The starting design was an antibody Fv directed at a PadR family transcriptional regulator from Euryarchaeota.

Starting design: VH: QVQLVQSGAEVKKPGASVKVSCKASGYSFTGLLLNWMRQAPGQGLEWMGWILTDDGETTYADKFQGRVTFTLDTSISTAYMELSRLRSDDTAVYYCARLPEGLIETGSYKEIWGQGTLVTVSS VL: DVVMTQSPLSLPVTLGQPASISCRSSQSLLFDKKDNYLHWYLQKPGQSPQLLIYLASNRFSGVPDRFSGSGSGTDFTLKISRVEAEDVGVYYCMQDYAAPFTFGQGTKLEIK

Target: MRDHKHQGRGFLSFLILWMLRNDKMNGSEITDEMEKRKGRRFSPGTIYPVLKKLKDKGLIIDDEEKRYSLTEKGKKELIIRIDNFFKSFHDLEEMRKYRNDYEQ

Nothing was measured experimentally; all structures and binding effects are computational predictions. Numbering is sequential along each chain, and binder residues are marked heavy or light, while unmarked ones belong to the target.

The Fv straddled the target's R40 to S43 loop and the helix beginning at P44. On one side, light F31 and light Y37 lay against P44, and the CDR-L3 backbone hydrogen-bonded to S43 and G45. On the other, heavy L33 and heavy W50 met T46, while CDR-H3 ran along the loop. Heavy D54 and heavy E57 formed salt bridges with K38 and K53, respectively.

As for heavy T106V, the binder was predicted to bind about as well as before. The CDR-H3 threonine had only grazed target G39, and the similarly shaped but nonpolar valine settled against it. The closer fit brought no evident benefit, so the starting design stood.

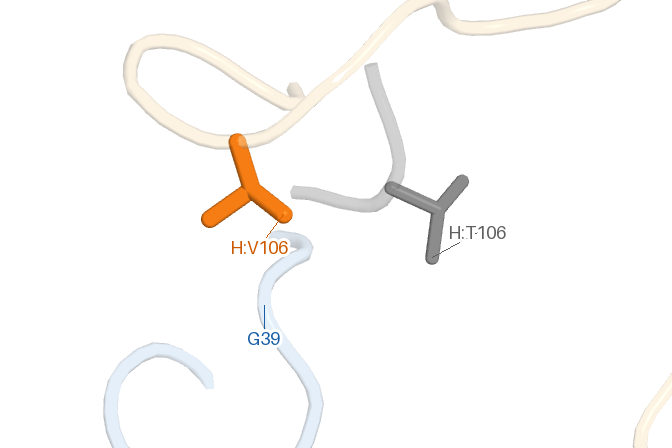
Heavy T106V beside target G39, with the old side chain overlaid in gray, the new one in orange and the target in blue. Only one of the repeated predictions is pictured each time, with dashes for its possible hydrogen bonds; the discussion ignores those that don't recur across predictions.

Heavy E101W presumably left the binder on par with the starting design in binding. This CDR-H3 glutamate had rested against F42 and S43 and hydrogen-bonded to S43 and T46, whereas tryptophan merely brushed R40 and R41. The contacts did not explain why that loss was tolerated. Glutamate stayed.

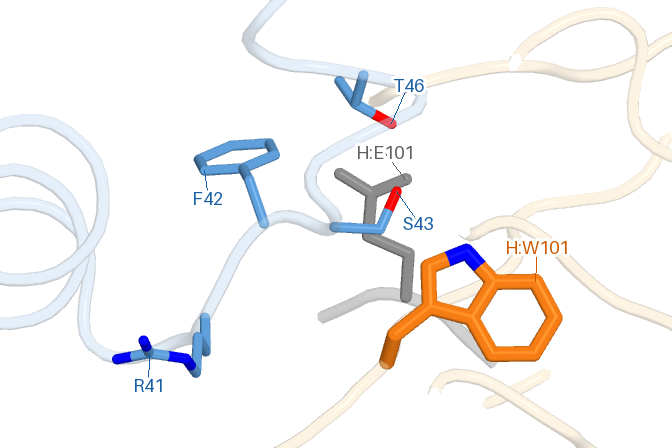
Heavy E101W with target R41, F42, S43 and T46.

In the heavy E105T variant, predicted recognition of the target was about equal to that of the starting design. Neither side chain made a lasting contact from this CDR-H3 position, which fit the lack of effect. The substitution was not kept.

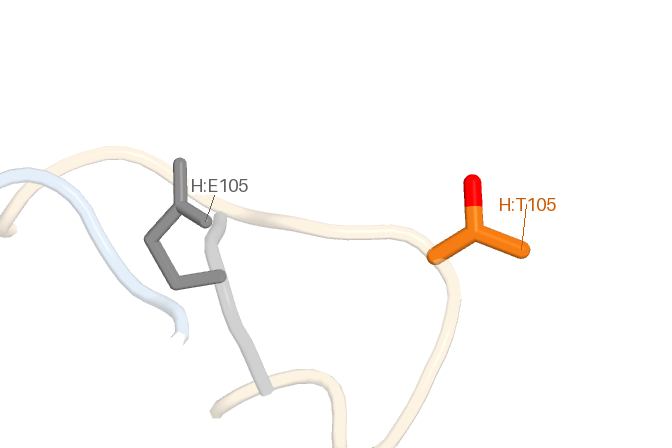
Heavy E105T, with no target residue near enough to show.

With heavy L103K, the binder was expected to bind more tightly, and this became the best design so far. Neither leucine nor lysine held a stable target contact here in CDR-H3. Nearby, heavy E101 came to rest against R40, while light D32 lost its packing against S28. Lysine may have suited a solvent-facing site or shifted the loop, but no direct interaction accounted for the gain.

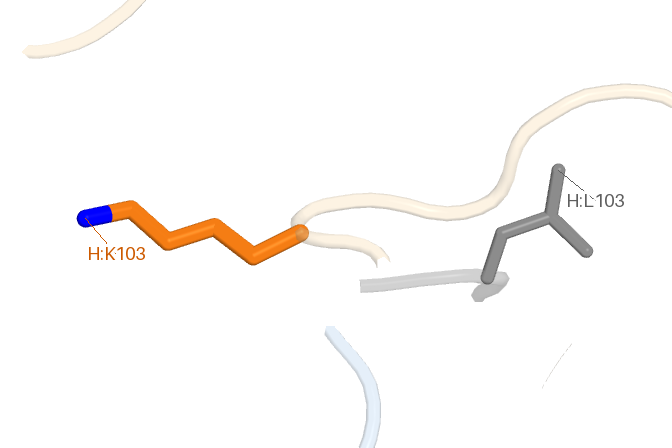
Heavy L103K, with no target residue in drawing range.

Heavy G31D rendered the binder more potent in predicted binding and was carried forward alongside heavy K103. The CDR-H1 glycine had offered only a backbone hydrogen bond to R40. Aspartate preserved it and added salt bridges to K38 and R40. Matching this basic patch probably outweighed the loss of a hydrogen bond from heavy D55 to the F11 backbone.

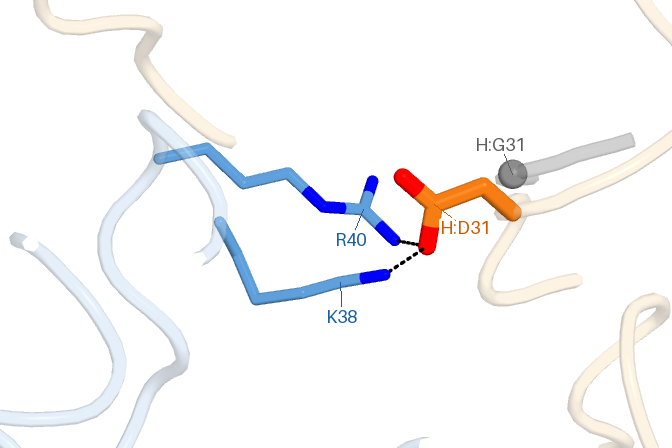
Heavy G31D with target K38 and R40.

As for heavy E105I, the binder ended up with weaker predicted binding, and glutamate was retained. It had by now been skimming G39, while isoleucine found no consistent partner, although heavy D55 gained hydrogen bonds to the F11 and L12 backbone. Since threonine had been tolerated on an earlier background, the cost may have come from exposing a hydrophobic side chain more than from removing the charge.

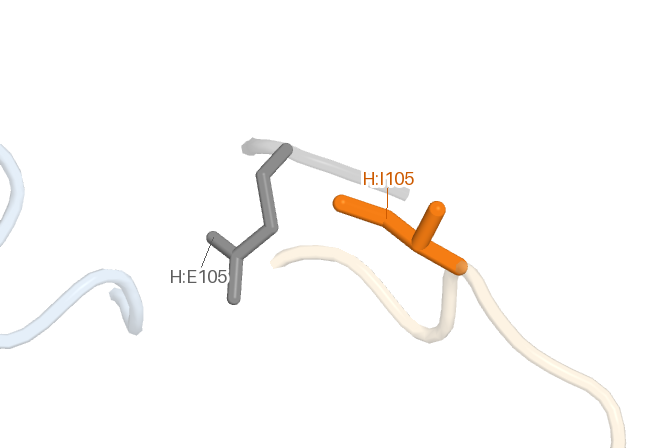
Heavy E105I, with no target residue close enough to appear.

Light Y97N presumably made the binder superior to the best design so far in binding, and it joined heavy D31 and heavy K103. Like tyrosine, asparagine in this CDR-L3 position sat against P44 and shared a backbone hydrogen bond with G45, so the ring appeared dispensable. Heavy K103 also settled onto G39, but the unchanged local contacts left the cause of the improvement unclear.

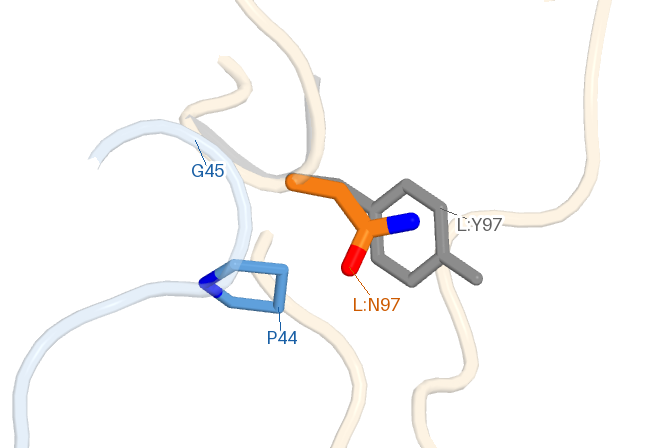
Light Y97N with target P44 and G45.

In the light D96L variant, modelled recognition was poorer than in the best design so far, so it was set aside. Leucine kept this CDR-L3 position's packing against S43 and its backbone hydrogen bonds to S43 and G45. However, heavy E101 gave up its salt bridge and packing with R40 and turned toward F42 and S43. The aspartate may therefore have mattered indirectly, by helping to arrange CDR-H3.

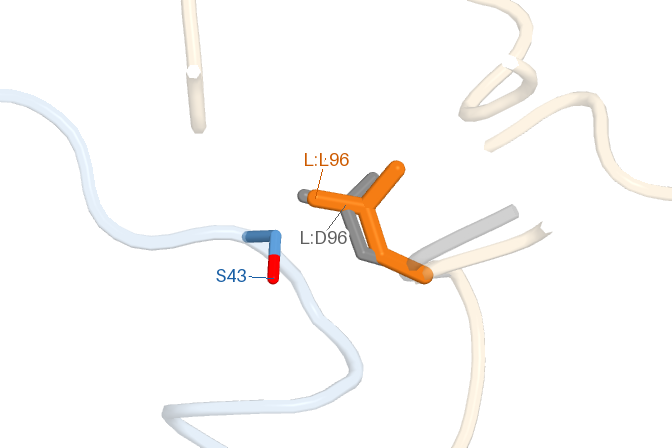
Light D96L beside target S43.

With heavy L33N, the binder was expected to bind about as tightly. The CDR-H1 leucine had leaned on T46, and asparagine hydrogen-bonded to it instead. Threonine offers both a methyl and a hydroxyl group, which plausibly made this an even exchange. Leucine remained.

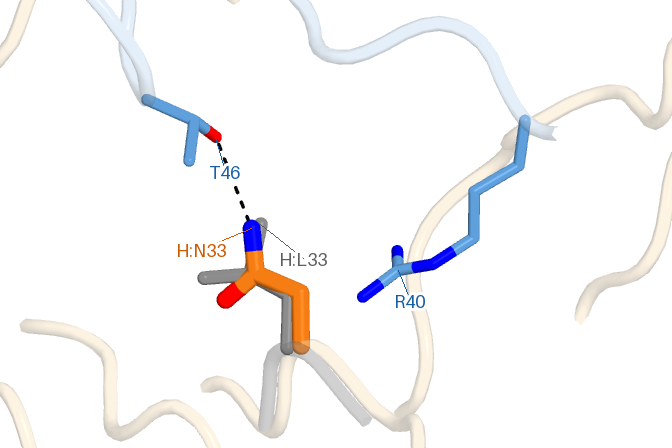
Heavy L33N with target R40 and T46.

Light Y37R rendered the binder far less potent in predicted binding and was dropped. Arginine still lay against S43 and P44, but the CDR-L1 tyrosine's hydrogen bond to R41 disappeared, as did the backbone bond between light N97 and G45. A new salt bridge from light D35 to R41 did not compensate. A flexible cation near R41 was probably a poor replacement for a rigid ring bearing a hydroxyl.

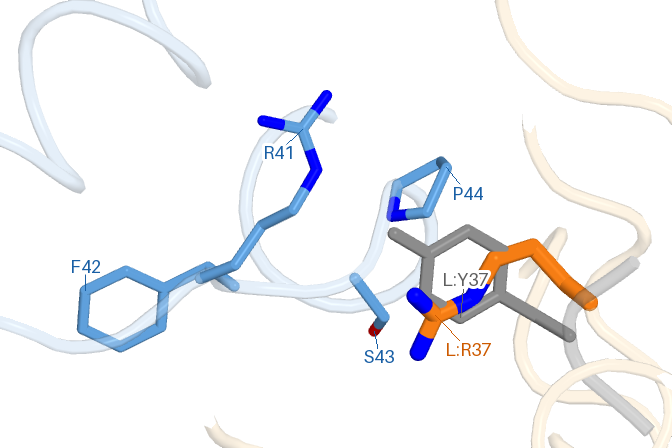
Light Y37R with target R41, F42, S43 and P44.

As for light F31L, the binder was computed to bind far worse, and phenylalanine stayed. Its ring had reached from CDR-L1 across S28, T31, P44 and Y48, whereas leucine touched only P44. Neighbouring light D32 also lost its packing against S28. Hydrophobicity alone seemed insufficient at a site where a broad, flat side chain had bridged separate helices.

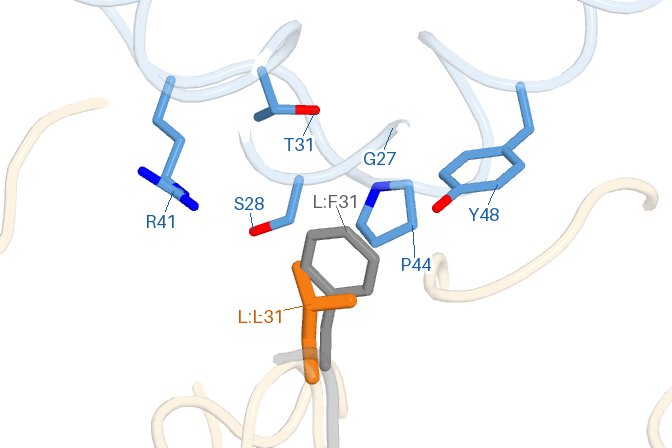
Light F31L with target G27, S28, T31, R41, P44 and Y48.

In binding terms, heavy G56R presumably put the binder level with the best design so far. The CDR-H2 glycine had no persistent contact, while arginine reached target D3, though without a salt bridge. Heavy D55 also gained a hydrogen bond to the L12 backbone. These additions apparently counted for little, and the variant was not adopted.

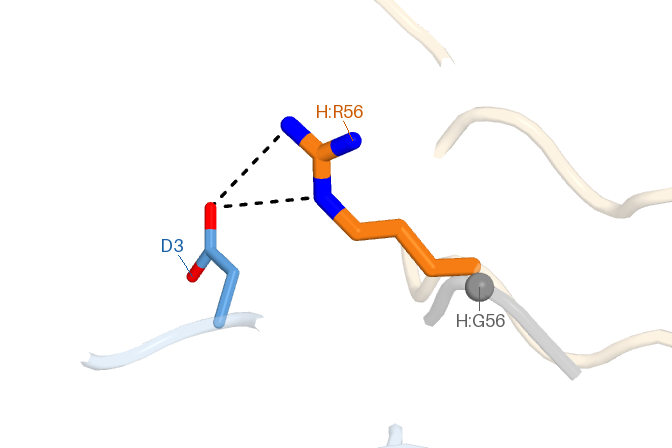
Heavy G56R beside target D3.

In the light D96Q variant, predicted recognition fell below that of the best design so far, which kept its aspartate. Glutamine preserved the contacts with S43 and G45, but heavy E101 again left R40, this time for S43 and T46, and heavy D31 also lost its salt bridge to R40. A neutral polar side chain thus seemed no more able than leucine to stand in for aspartate.

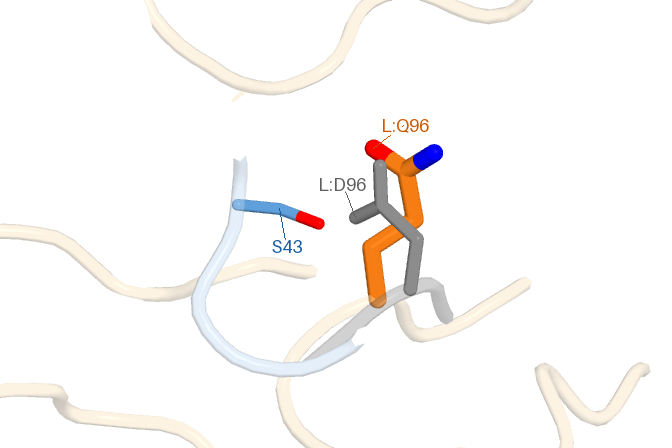
Light D96Q beside target S43.

With light D96E, the binder was expected to bind far less tightly, and the substitution was discarded. Both the charge and the contacts with S43 and G45 survived. Heavy E101 no longer packed against R40, nor heavy K103 against G39, although heavy Y109 now met R40. Every replacement at light 96 was larger than aspartate and disturbed heavy E101, suggesting that side-chain length mattered. The contacts did not explain why glutamate cost the most.

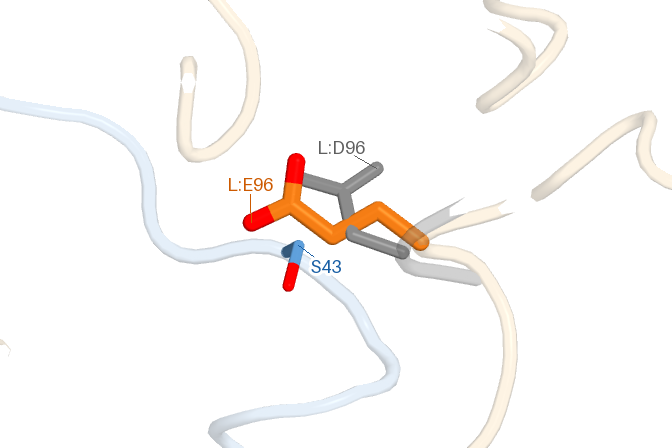
Light D96E beside target S43.

Heavy W50R rendered the binder less potent in modelled binding and was not kept. The CDR-H2 tryptophan had covered T46 and V50. Arginine stayed against T46 and hydrogen-bonded to its backbone but lost V50, while heavy L33 parted from T46 and heavy E101 from R40. This largely nonpolar helix face probably suited an indole better than a charged group.

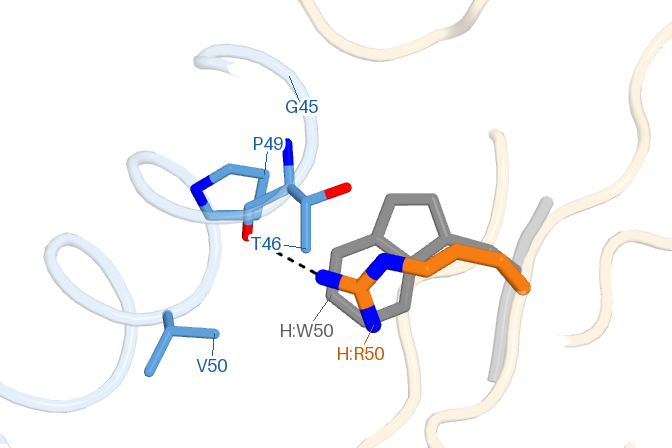
Heavy W50R with target G45, T46, P49 and V50.

As for heavy L33W, predicted binding ended up about where it had been, so leucine again remained. Tryptophan extended the contact from T46 to L12 and F42, and heavy D54 engaged G10 and the F11 backbone. However, the salt bridges from heavy D31 to R40 and from heavy D54 to K38 were lost. The extra packing may simply have offset the missing charge pairs.

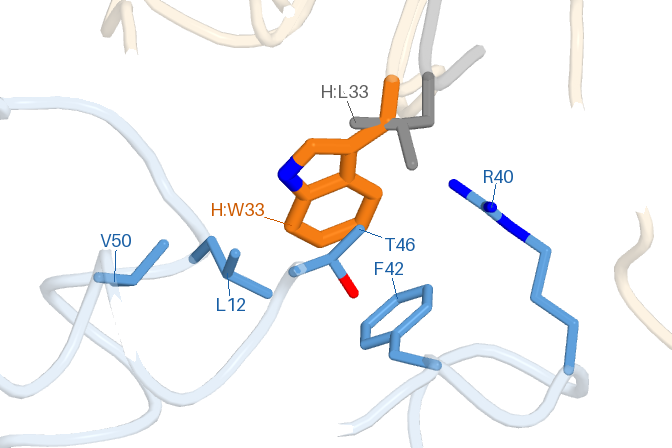
Heavy L33W with target L12, R40, F42, T46 and V50.

Heavy K103I presumably made the binder inferior to the best design so far in binding, and lysine was retained. Lysine had been lying against G39, whereas isoleucine only grazed R41. Heavy D54 lost its salt bridge to K38 and heavy E101 its packing against R40, although heavy E57 paired with K57. As with the original leucine, a branched hydrophobic residue seemed to support this loop less well than lysine.

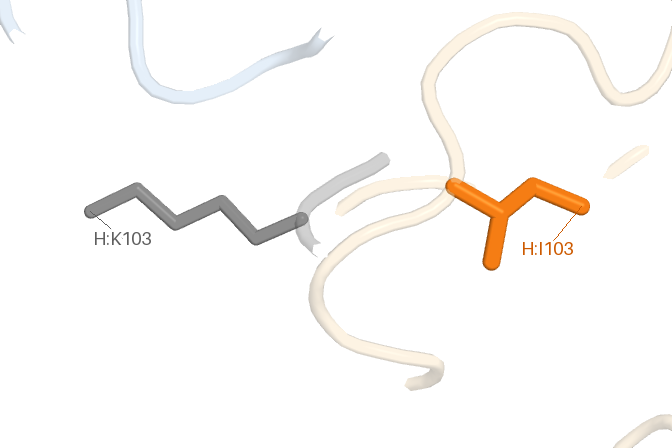
Heavy K103I, with no target residue near enough to draw.

In the heavy D55P variant, computed recognition roughly matched that of the best design so far, which stayed unchanged. Proline kept this CDR-H2 position against G10 and added F11. Heavy E57 traded its salt bridge with K53 for a hydrogen bond to S13 and packing against G10 and V50. This edge of the interface appeared to accept either arrangement.

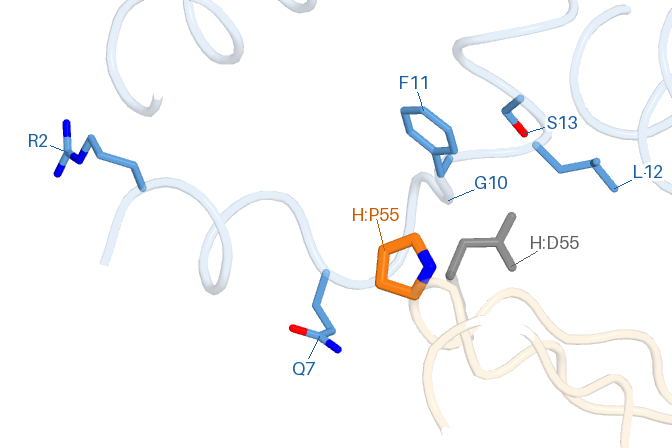
Heavy D55P with target R2, Q7, G10, F11, L12 and S13.

The best design overall combined heavy G31D, heavy L103K and light Y97N. It was predicted to bind far better than the starting design, and its interface was modelled with confidence.

Final design: VH: QVQLVQSGAEVKKPGASVKVSCKASGYSFTDLLLNWMRQAPGQGLEWMGWILTDDGETTYADKFQGRVTFTLDTSISTAYMELSRLRSDDTAVYYCARLPEGKIETGSYKEIWGQGTLVTVSS VL: DVVMTQSPLSLPVTLGQPASISCRSSQSLLFDKKDNYLHWYLQKPGQSPQLLIYLASNRFSGVPDRFSGSGSGTDFTLKISRVEAEDVGVYYCMQDNAAPFTFGQGTKLEIK

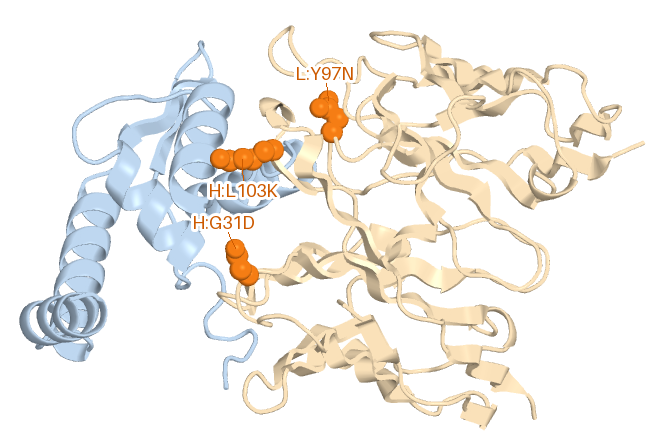
The final complex, with the target in pale blue, the binder in pale orange and the substituted side chains as orange spheres.

The predictions favored a binder that gripped the helix beginning at P44 with aromatic side chains: phenylalanine at light 31 spanning S28, T31, P44 and Y48, tyrosine at light 37 bonding to R41, and tryptophan at heavy 50 covering T46 and V50. They also favored aspartate at heavy 31, which joined heavy D54 and heavy E101 around the basic K38 and R40. CDR-L3 held S43 and G45 largely through its backbone and did best with aspartate at light 96 and asparagine at light 97, while heavy 103 did best with lysine.

Heavy 33, 55, 56, 101 and 106 tolerated the substitutions tried, but added contacts there brought no predicted gain. The changes to avoid were replacing the aromatics at light 37 or heavy 50 with arginine, shrinking light 31 to leucine, enlarging light 96 even to glutamate, and placing branched hydrophobic residues at heavy 103 or 105.